# Tuning a helical minibinder against a MarR family regulator

The target is a DNA-binding MarR family transcriptional regulator from Verrucomicrobiaceae.

Target sequence: MDPSDHLPQHVAWRLFLTVHALAVRGIDQGLRDHAPLSLDDYDVLLTLQEAPDGSLRMSELAEAVLLSNGGMTRRVARLLEKGYLKKTQSLDDARVFRVGLTRRGRRALEASWVAYRPLIESHFATHLSDAEARQFGEWMQRLLDHLGGPAHRGLLERQVTDAPQSPA

Starting binder, 70 residues: SSVIEEIKQLLKELVNMAIFLAEVVEEKAREHPNDPEKIKKAVKQAAEDFKVFAKYVKDEIKDVLEEAAQ

This is the structural model for those sequences.
């Protein structure tokens, strides 16, 4: 066994992976129990709310979501059926459609935040001091600068959270 | 009828949210047993959160009733 396999950086990776998996699972269950949106559904709707025009093509949406993009066609179809999303035709090509957030979808996003915020707190945020959370944010932003490309630069500086945006 | 069952389910979700928010306050009180200002803040936040969710339920019930009237 190579002693470098137990470097602090490799231990930190295993801890990060484990905490992420367990926190996501617990938060998703809490949302399913107490909110209109699961965590994956929340990710889709928030991604659309954050999009510059409030809509994306299916391929763009699949690329932009933070969680698993597996089964995106089926997930979008279900969200369309629930009235949370709507289809619109592209102005450039009538055969291309975009998905966007409806008013009912926006309400579902806001209602789900009521549960999501305290779930984030109980599974993650309340266990860190302000100083520890700032340090963690600095580490995560450094990693994102290598991984995430221009779209994810400056999340820490811009203080981005998963809170839904206020209406314009 | 199907309309009544949808409204009943939405009202049950409202009750379930109230219970969830009470549990959030209880957890905060357990974490800060001798800090009445943090507990007071948690209660105020839960009340505000409940208002947001109640508005959502109200709007959903309105949509159910409008759809049934068509």
């Amino acid at each position: 066994m190579d002693p470098s396999d137990h470097l602090p950086q490799h231990v930190a990776w295993r801890l990060f992976l484990t905490v992420h998996a367990l926190a996501v699972r617990g938060i998703d269950q809490g949302l399913r129990d107490h909110a209109p949106l699961s965590l994956d559904d929340y990710d889709v709707l928030l991604t659309l709310q954050e999009a510059p025009d409030g809509s994306l093509r299916m391929s763009e949406l699949a690329e932009a979501v933070l969680l698993s993009n597996g089964g995106m066609t089926r997930r979008v179809a279900r969200l369309l059926e629930k009235g949370y999303l709507k289809k619109t035709q592209s102005l450039d090509d009538a055969r291309v459609f975009r998905v966007g957030l409806t008013r009912r979808g926006r309400r579902a996003l806001e209602a789900s935040w009521v549960a999501y915020r305290p779930l984030i707190e109980s599974h993650f945020a309340t266990h860190l001091s302000d100083a520890e959370a700032r340090q963690f944010g600095e580490w995560m932003q450094r990693l994102l600068d290598h991984l995430g490309g221009p779209a994810h630069r400056g999340l820490l500086e811009r203080q981005v959270t998963d809170a839904p945006q206020s209406p314009a | 009828s199907s309309v009544i069952e949808e409204i009943k389910q939405l009202l049950k979700e409202l009750v379930n949210m109230a219970i969830f928010l009470a549990e959030v306050v209880e957890e905060k009180a357990r974490e800060h047993p001798n800090d009445p200002e943090k507990i007071k803040k948690a209660v105020k936040q839960a009340a505000e959160d409940f208002k947001v969710f109640a508005k959502y339920v109200k709007d959903e019930i309105k949509d159910v009733l409008e759809e049934a009237a068509q």

The site is mostly helical. At its center, the target's Ala111, Val114, Ala115, Pro118 and Leu119 form a nonpolar patch beside His34 and Pro36, flanked by Arg117 on one side and Arg104 and Arg107 on the other. The binder's first helix presents Met17, Phe20 and Val24; its second presents Val52, Phe53, Tyr56 and several acidic residues.

All structures and binding effects here are computed, not measured. Each step makes substitutions in the incumbent, the best binder so far, and is compared with it.

## Step 1: Positions 20 and 59

Changing phenylalanine 20 to lysine and aspartate 59 to glutamine has a strongly negative predicted effect. Phe20 lies against the target's His34, Ala115, Pro118 and Leu119, whereas lysine keeps only His34. Gln59 still rests on target Arg107, so replacing a ring with a charge on the nonpolar patch is the likelier cause.

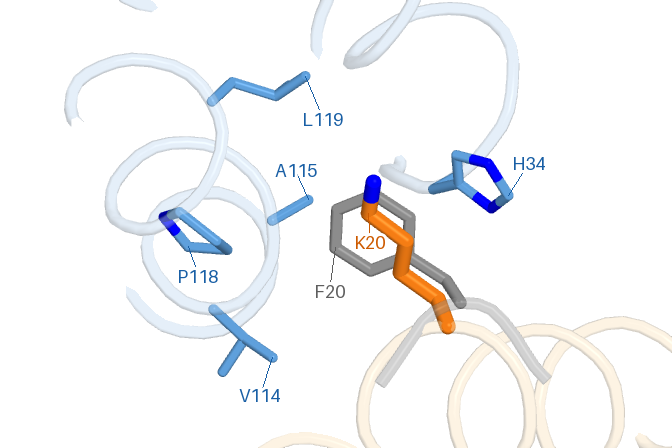
Phenylalanine 20 to lysine near target His34, Ala115, Pro118 and Leu119, with the old side chain gray, the new one orange and the target blue. Here and below, any dashes link polar atoms that lie close in one sampled model; some don't hold up in repeat predictions, and the text doesn't count them.

## Step 2: Positions 16, 17, 20 and 45

With asparagine 16 to aspartate, methionine 17 to lysine, phenylalanine 20 to tyrosine and glutamine 45 to phenylalanine, the binder is far less likely to bind, by the model. No reliable placement emerges, so new contacts cannot be read. Met17 had covered target His34 and Val114, where a charge plausibly fits poorly.

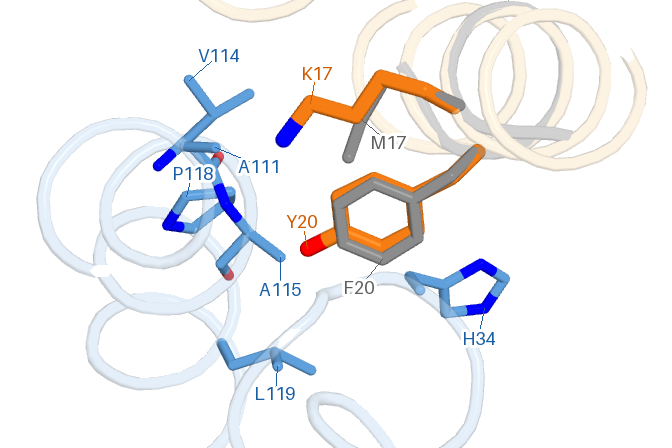
Phenylalanine 20 to tyrosine and methionine 17 to lysine, overlaid on the earlier pose near target His34, Val114 and Pro118.

## Step 3: Positions 20, 52, 53 and 56

Phenylalanine 20 to glutamine, valine 52 to leucine, phenylalanine 53 to arginine and tyrosine 56 to arginine are together computed to be highly unfavorable. The docking is uncertain. Phe53 and Tyr56 had covered target Ala111, with Tyr56 also reaching Pro36 and Arg107; arginines here probably sacrifice packing and invite repulsion.

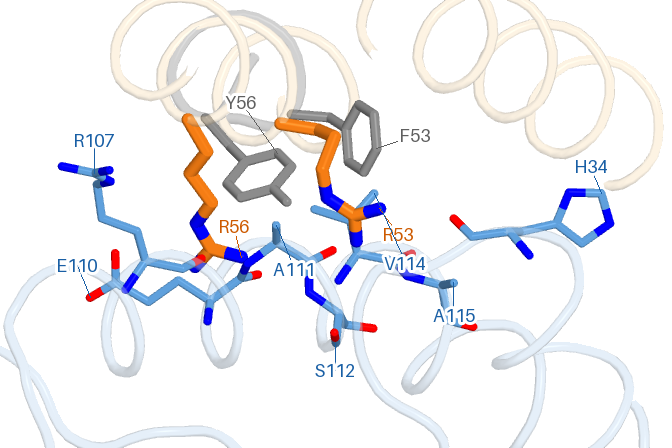
Tyrosine 56 and phenylalanine 53 to arginine, overlaid on the earlier pose near target Arg107, Ala111 and Val114.

## Step 4: Positions 31 and 47

Predicted affinity holds about level with glutamate 31 to arginine and alanine 47 to isoleucine. Position 31 trades its hydrogen bond to target Thr126 for packing against it, suggesting that this edge accepts either charge. Position 47 stays off the interface, and the incumbent stands.

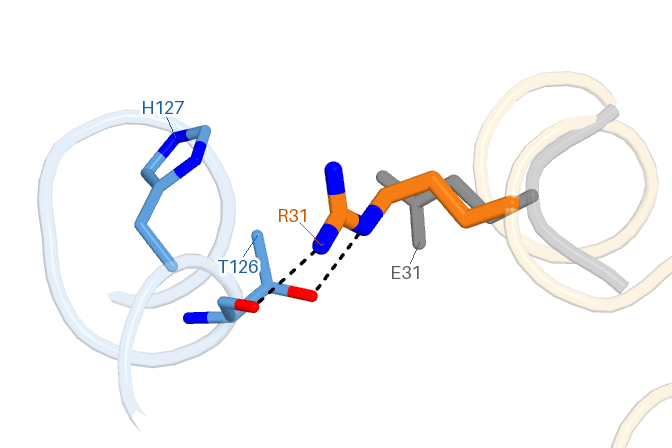
Glutamate 31 to arginine beside target Thr126 and His127.

## Step 5: Positions 60 and 63

Swapping glutamate 60 to aspartate and aspartate 63 to glutamate lowers predicted affinity. The shorter Asp60 keeps its salt bridge to target Arg104 but loses Arg107, while Glu63 reaches both. The binder also gains a bridge from Asp59 to target Arg107 and a hydrogen bond from Tyr56 to target Tyr84, so the contacts do not readily explain the decline.

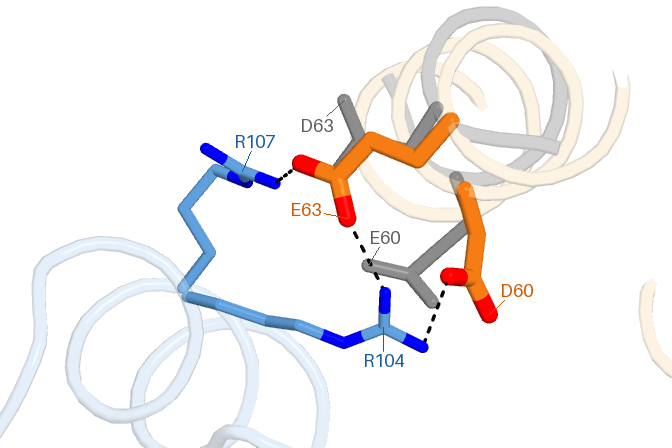
Aspartate 63 to glutamate and glutamate 60 to aspartate, facing target Arg104 and Arg107.

## Step 6: Positions 16, 31, 53 and 56

A variant carrying asparagine 16 to alanine, glutamate 31 to phenylalanine, phenylalanine 53 to methionine and tyrosine 56 to lysine is predicted to bind much more weakly. It finds no dependable pose. As in step 3, the rings over target Ala111 are gone and a positive charge enters near Arg107, though no single substitution can be blamed.

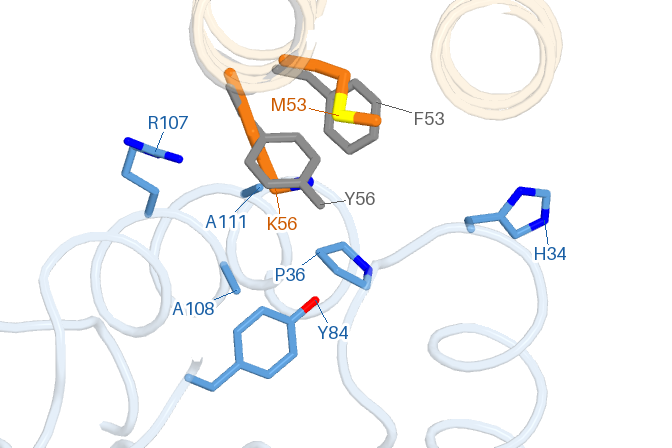
Tyrosine 56 to lysine and phenylalanine 53 to methionine, overlaid on the earlier pose near target Pro36, Arg107 and Ala111.

## Step 7: Positions 16 and 63

For asparagine 16 to tyrosine with aspartate 63 to tyrosine, the predicted effect is neutral. Tyr16 only grazes target His34, giving up hydrogen bonds to it and the Asp33 backbone. Tyr63 exchanges a salt bridge to target Arg107 for packing and hydrogen bonding with Arg104, while the binder's Asp59 replaces Glu60 in bridging Arg107. Neither substitution is kept.

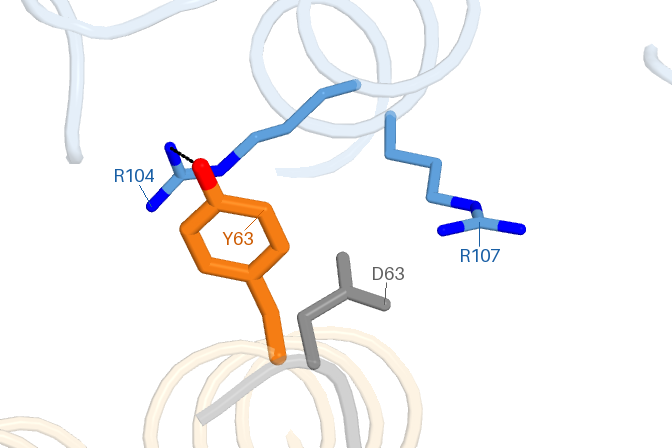
Aspartate 63 to tyrosine near target Arg104 and Arg107.

## Step 8: Positions 17 and 31

With methionine 17 to phenylalanine and glutamate 31 to arginine, predicted affinity rises. Position 17 shifts from the target's His34 and Val114 to Val114 and Ala115, a nonpolar surface suited to a ring. Arg31 both hydrogen-bonds to and leans on target Thr126. The binder's Phe53 also gains target Val114, and Asp59 bridges to Arg107. Step 4 hints that Phe17 matters more, without isolating it. This variant becomes the incumbent.

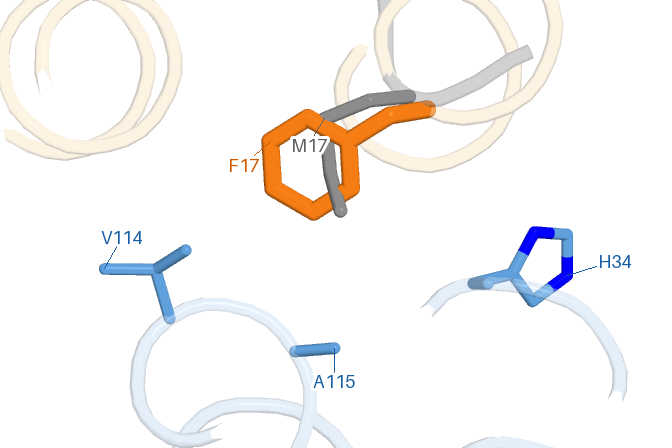
Methionine 17 to phenylalanine beside target His34, Val114 and Ala115.

## Step 9: Positions 13, 16, 22 and 64

Glutamate 13 to alanine, asparagine 16 to lysine, alanine 22 to isoleucine and valine 64 to isoleucine yield a binder predicted to bind more tightly. Asn16 now only brushes target His34, whereas the longer lysine lies along Asp33 and His34. The other positions make no lasting target contact but might stabilize the helices, so credit cannot be assigned. The Asp59 salt bridge lapses. All four substitutions enter the incumbent.

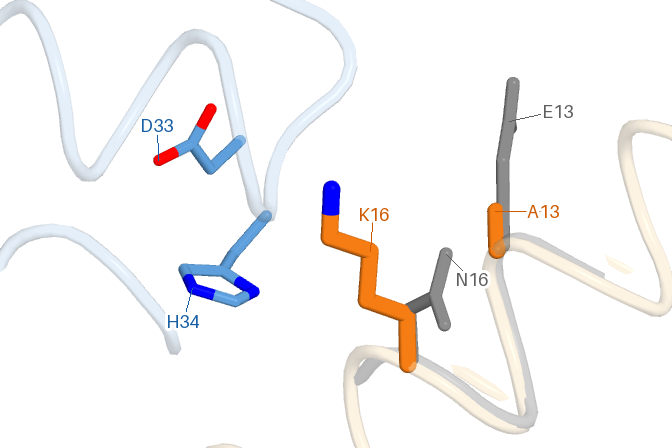
Asparagine 16 to lysine and glutamate 13 to alanine, with target Asp33 and His34.

## Step 10: Positions 27, 28, 53 and 63

Predicted affinity falls sharply with glutamate 27 to isoleucine, lysine 28 to arginine, phenylalanine 53 to glutamine and aspartate 63 to serine. Gln53 replaces aromatic packing on target Ala111 with hydrogen bonds to the His34 and Ala111 backbones. Ser63 abandons target Arg104 and Arg107, and the binder's Glu60 loses its bridge to Arg107. New bridges, from Arg28 to target Glu121 and Asp59 to Arg107, apparently cannot compensate.

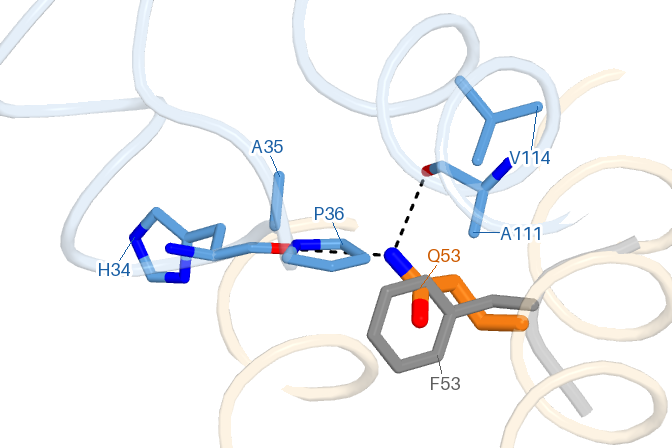
Phenylalanine 53 to glutamine near target His34, Ala111 and Val114.

## Step 11: Positions 16 and 20

The predicted effect of lysine 16 to isoleucine plus phenylalanine 20 to leucine is strongly negative. Ile16 holds target His34, adding a backbone hydrogen bond, but loses Asp33. Leu20 keeps target His34 and Ala115 yet misses Pro118 and Leu119, suggesting that hydrophobicity without the ring's reach is insufficient.

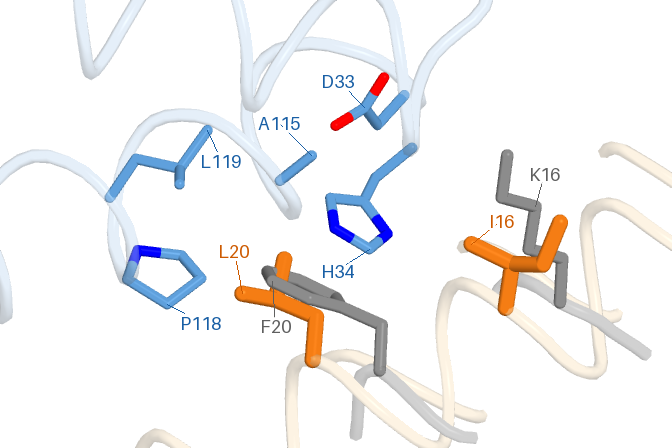
Phenylalanine 20 to leucine and lysine 16 to isoleucine, with target Asp33, His34, Ala115, Pro118 and Leu119.

## Step 12: Positions 20 and 45

After phenylalanine 20 to glutamine and glutamine 45 to arginine, the binder is much less likely to bind, by the model. Gln20 hydrogen-bonds to the target's Ala115 backbone but lets go of Pro118 and Leu119. Arg45 still packs against target Arg117, now bringing like charges together. Both may contribute.

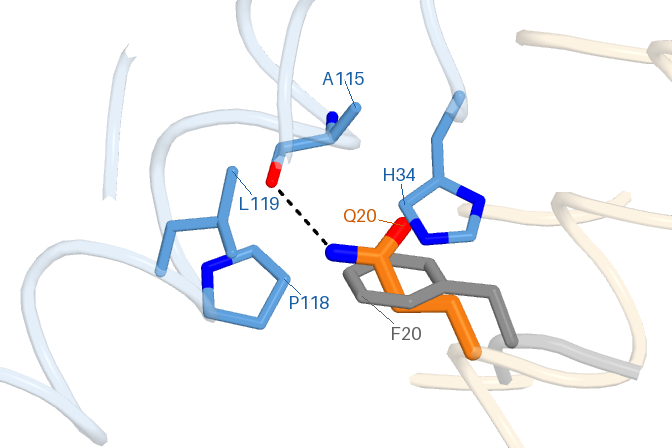
Phenylalanine 20 to glutamine near target His34, Ala115, Pro118 and Leu119.

## Step 13: Positions 3, 6, 26 and 53

Valine 3 to alanine, glutamate 6 to glutamine, glutamate 26 to leucine and phenylalanine 53 to tyrosine leave predicted affinity essentially unchanged. The first three make no steady target contact. Tyr53 covers target Ala111 and Val114 as phenylalanine does, so the hydroxyl seems tolerated here. The incumbent stays.

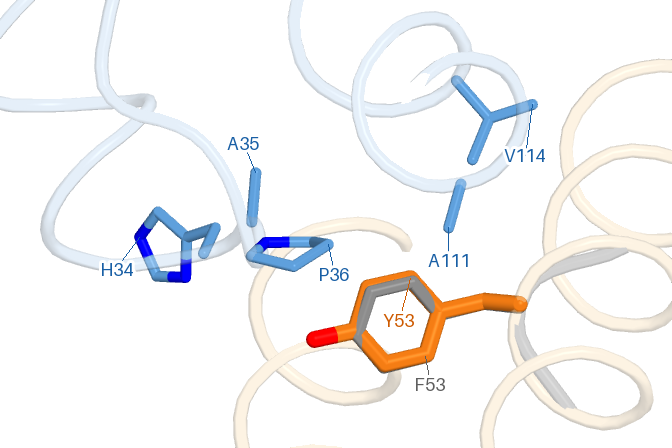
Phenylalanine 53 to tyrosine against target Ala111 and Val114.

## Step 14: Positions 49 and 60

Pairing aspartate 49 to proline with glutamate 60 to methionine is computed to be very unfavorable. Pro49 still touches target Val114 but forfeits the salt bridge to Arg117, and proline may distort the helix. Met60 rests on target Arg104 without glutamate's bridges to Arg104 and Arg107. On the other helix, Lys16 also disengages.

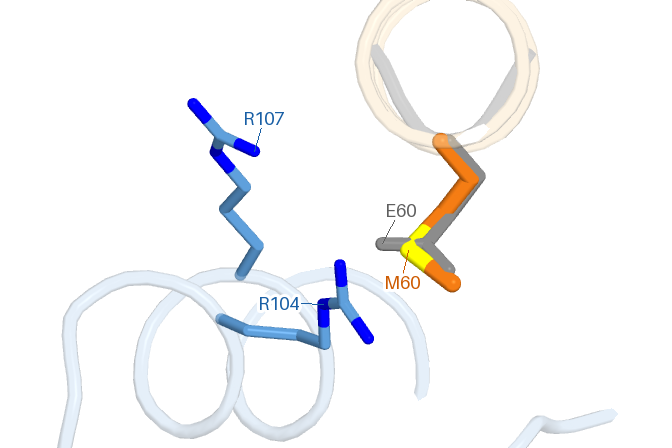
Glutamate 60 to methionine beside target Arg104 and Arg107.

## Step 15: Positions 20, 53, 59 and 60

With phenylalanine 20 to leucine, phenylalanine 53 to tyrosine, aspartate 59 to glutamate and glutamate 60 to alanine, predicted affinity falls steeply. Leu20 retains only target His34, and Ala60 reaches neither arginine. Glu59 stays on target Arg107, while Tyr53 trades target Ala111 for a hydrogen bond to the His34 backbone. Given step 13, positions 20 and 60 are the stronger suspects.

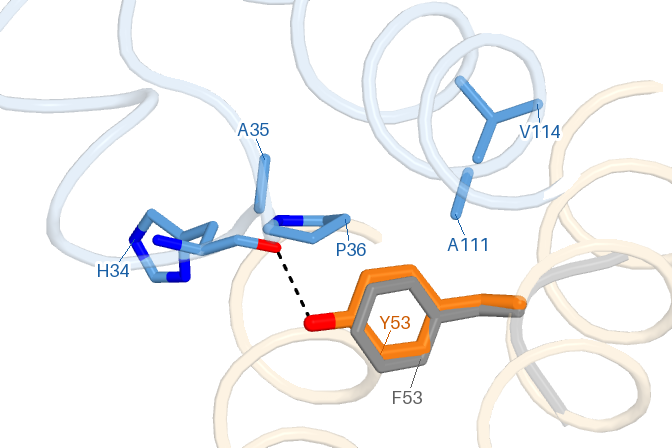
Phenylalanine 53 to tyrosine near target His34, Ala111 and Val114.

## Step 16: Positions 60 and 67

Glutamate 60 to lysine with glutamate 67 to aspartate gives a binder predicted to bind more weakly. Lys60 leaves the target's arginines, presumably repelled, and just skims Tyr84. The shorter Asp67 loses its salt bridge to target Arg104, suggesting that length matters alongside charge.

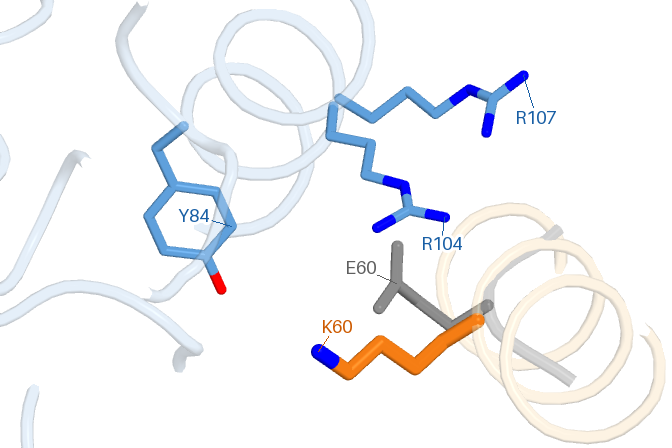
Glutamate 60 to lysine near target Tyr84, Arg104 and Arg107.

## Step 17: Positions 28 and 59

The predicted effect is negative for lysine 28 to leucine and aspartate 59 to asparagine. Position 28 stays clear of the target, and Asn59 lies against target Arg107 as aspartate does. The contacts offer no explanation, though losing negative charge near that arginine may matter.

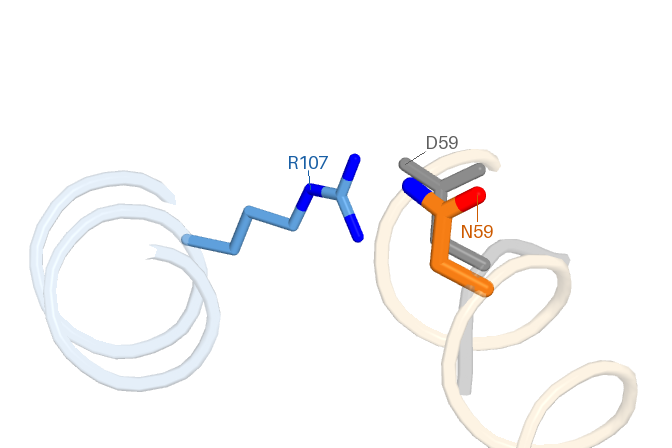
Aspartate 59 to asparagine beside target Arg107.

## Step 18: Positions 17 and 27

Changing phenylalanine 17 to asparagine and glutamate 27 to threonine makes the binder far less likely to bind, by the model. Asn17 gives up target Val114 and Ala115 for a glancing contact with His34, and neighboring Lys16 loses its hold. Glu27 had scarcely touched target Ser122, so the missing ring is the likelier cause.

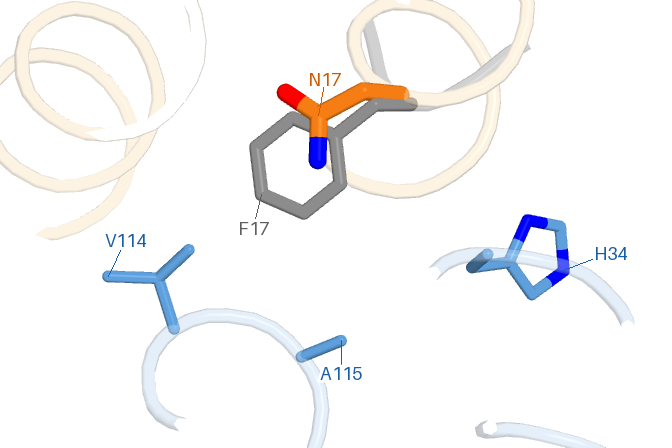
Phenylalanine 17 to asparagine near target His34, Val114 and Ala115.

## Step 19: Positions 16 and 60

Lysine 16 to arginine and glutamate 60 to aspartate are computed to be unfavorable. Arg16 makes only marginal contact with target Asp33 and His34. Asp60 keeps its salt bridges but no longer packs against target Arg104. Both preserve charge, so poorer fit is the plausible cost.

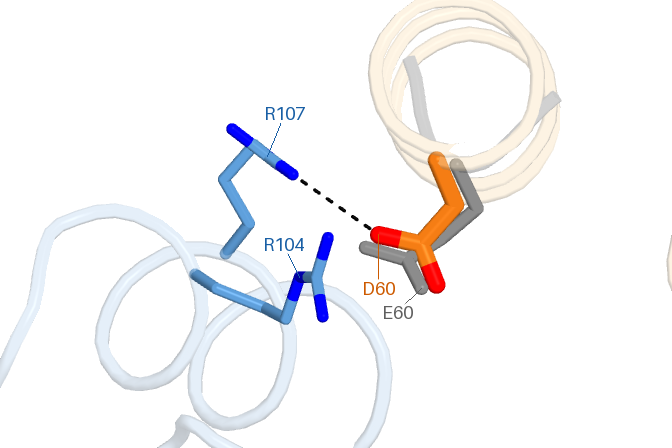
Glutamate 60 to aspartate facing target Arg104 and Arg107.

## The final design

The best design is the incumbent from step 9, carrying Ala13, Lys16, Phe17, Ile22, Arg31 and Ile64. It is predicted to bind far more tightly than the starting binder, with a confidently modelled interface.

Final sequence: SSVIEEIKQLLKALVKFAIFLIEVVEEKARRHPNDPEKIKKAVKQAAEDFKVFAKYVKDEIKDILEEAAQ

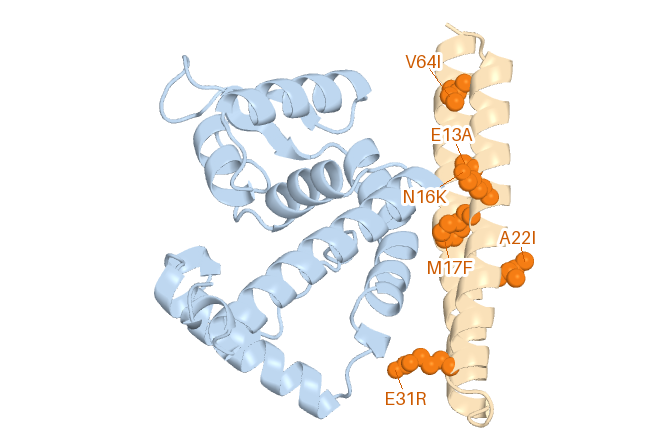
The final complex, with the target pale blue, the binder pale orange and side chains that differ from the start as orange spheres.

## What this target wants

The predictions favor an aromatic center: binder Phe17 on target Val114 and Ala115, Phe20 spanning His34, Ala115, Pro118 and Leu119, phenylalanine or tyrosine at 53 over Ala111 and Val114, and Tyr56 against Pro36 and Arg107. The binder's Val24 and Val52 complete this nonpolar face.

Around it, they favor acids facing the target's arginines: Asp49 for Arg117, and Asp59, Glu60, Asp63 and Glu67 for Arg104 and Arg107. Binder Lys16 suits target Asp33 and His34, while position 31 appears permissive.

Because substitutions came in groups, individual preferences remain inferences. The predictions argue against replacing Phe20, putting polar or charged side chains in place of the central rings, introducing proline at 49, shortening or neutralizing Glu60, and bringing positive charge up to the target's arginines.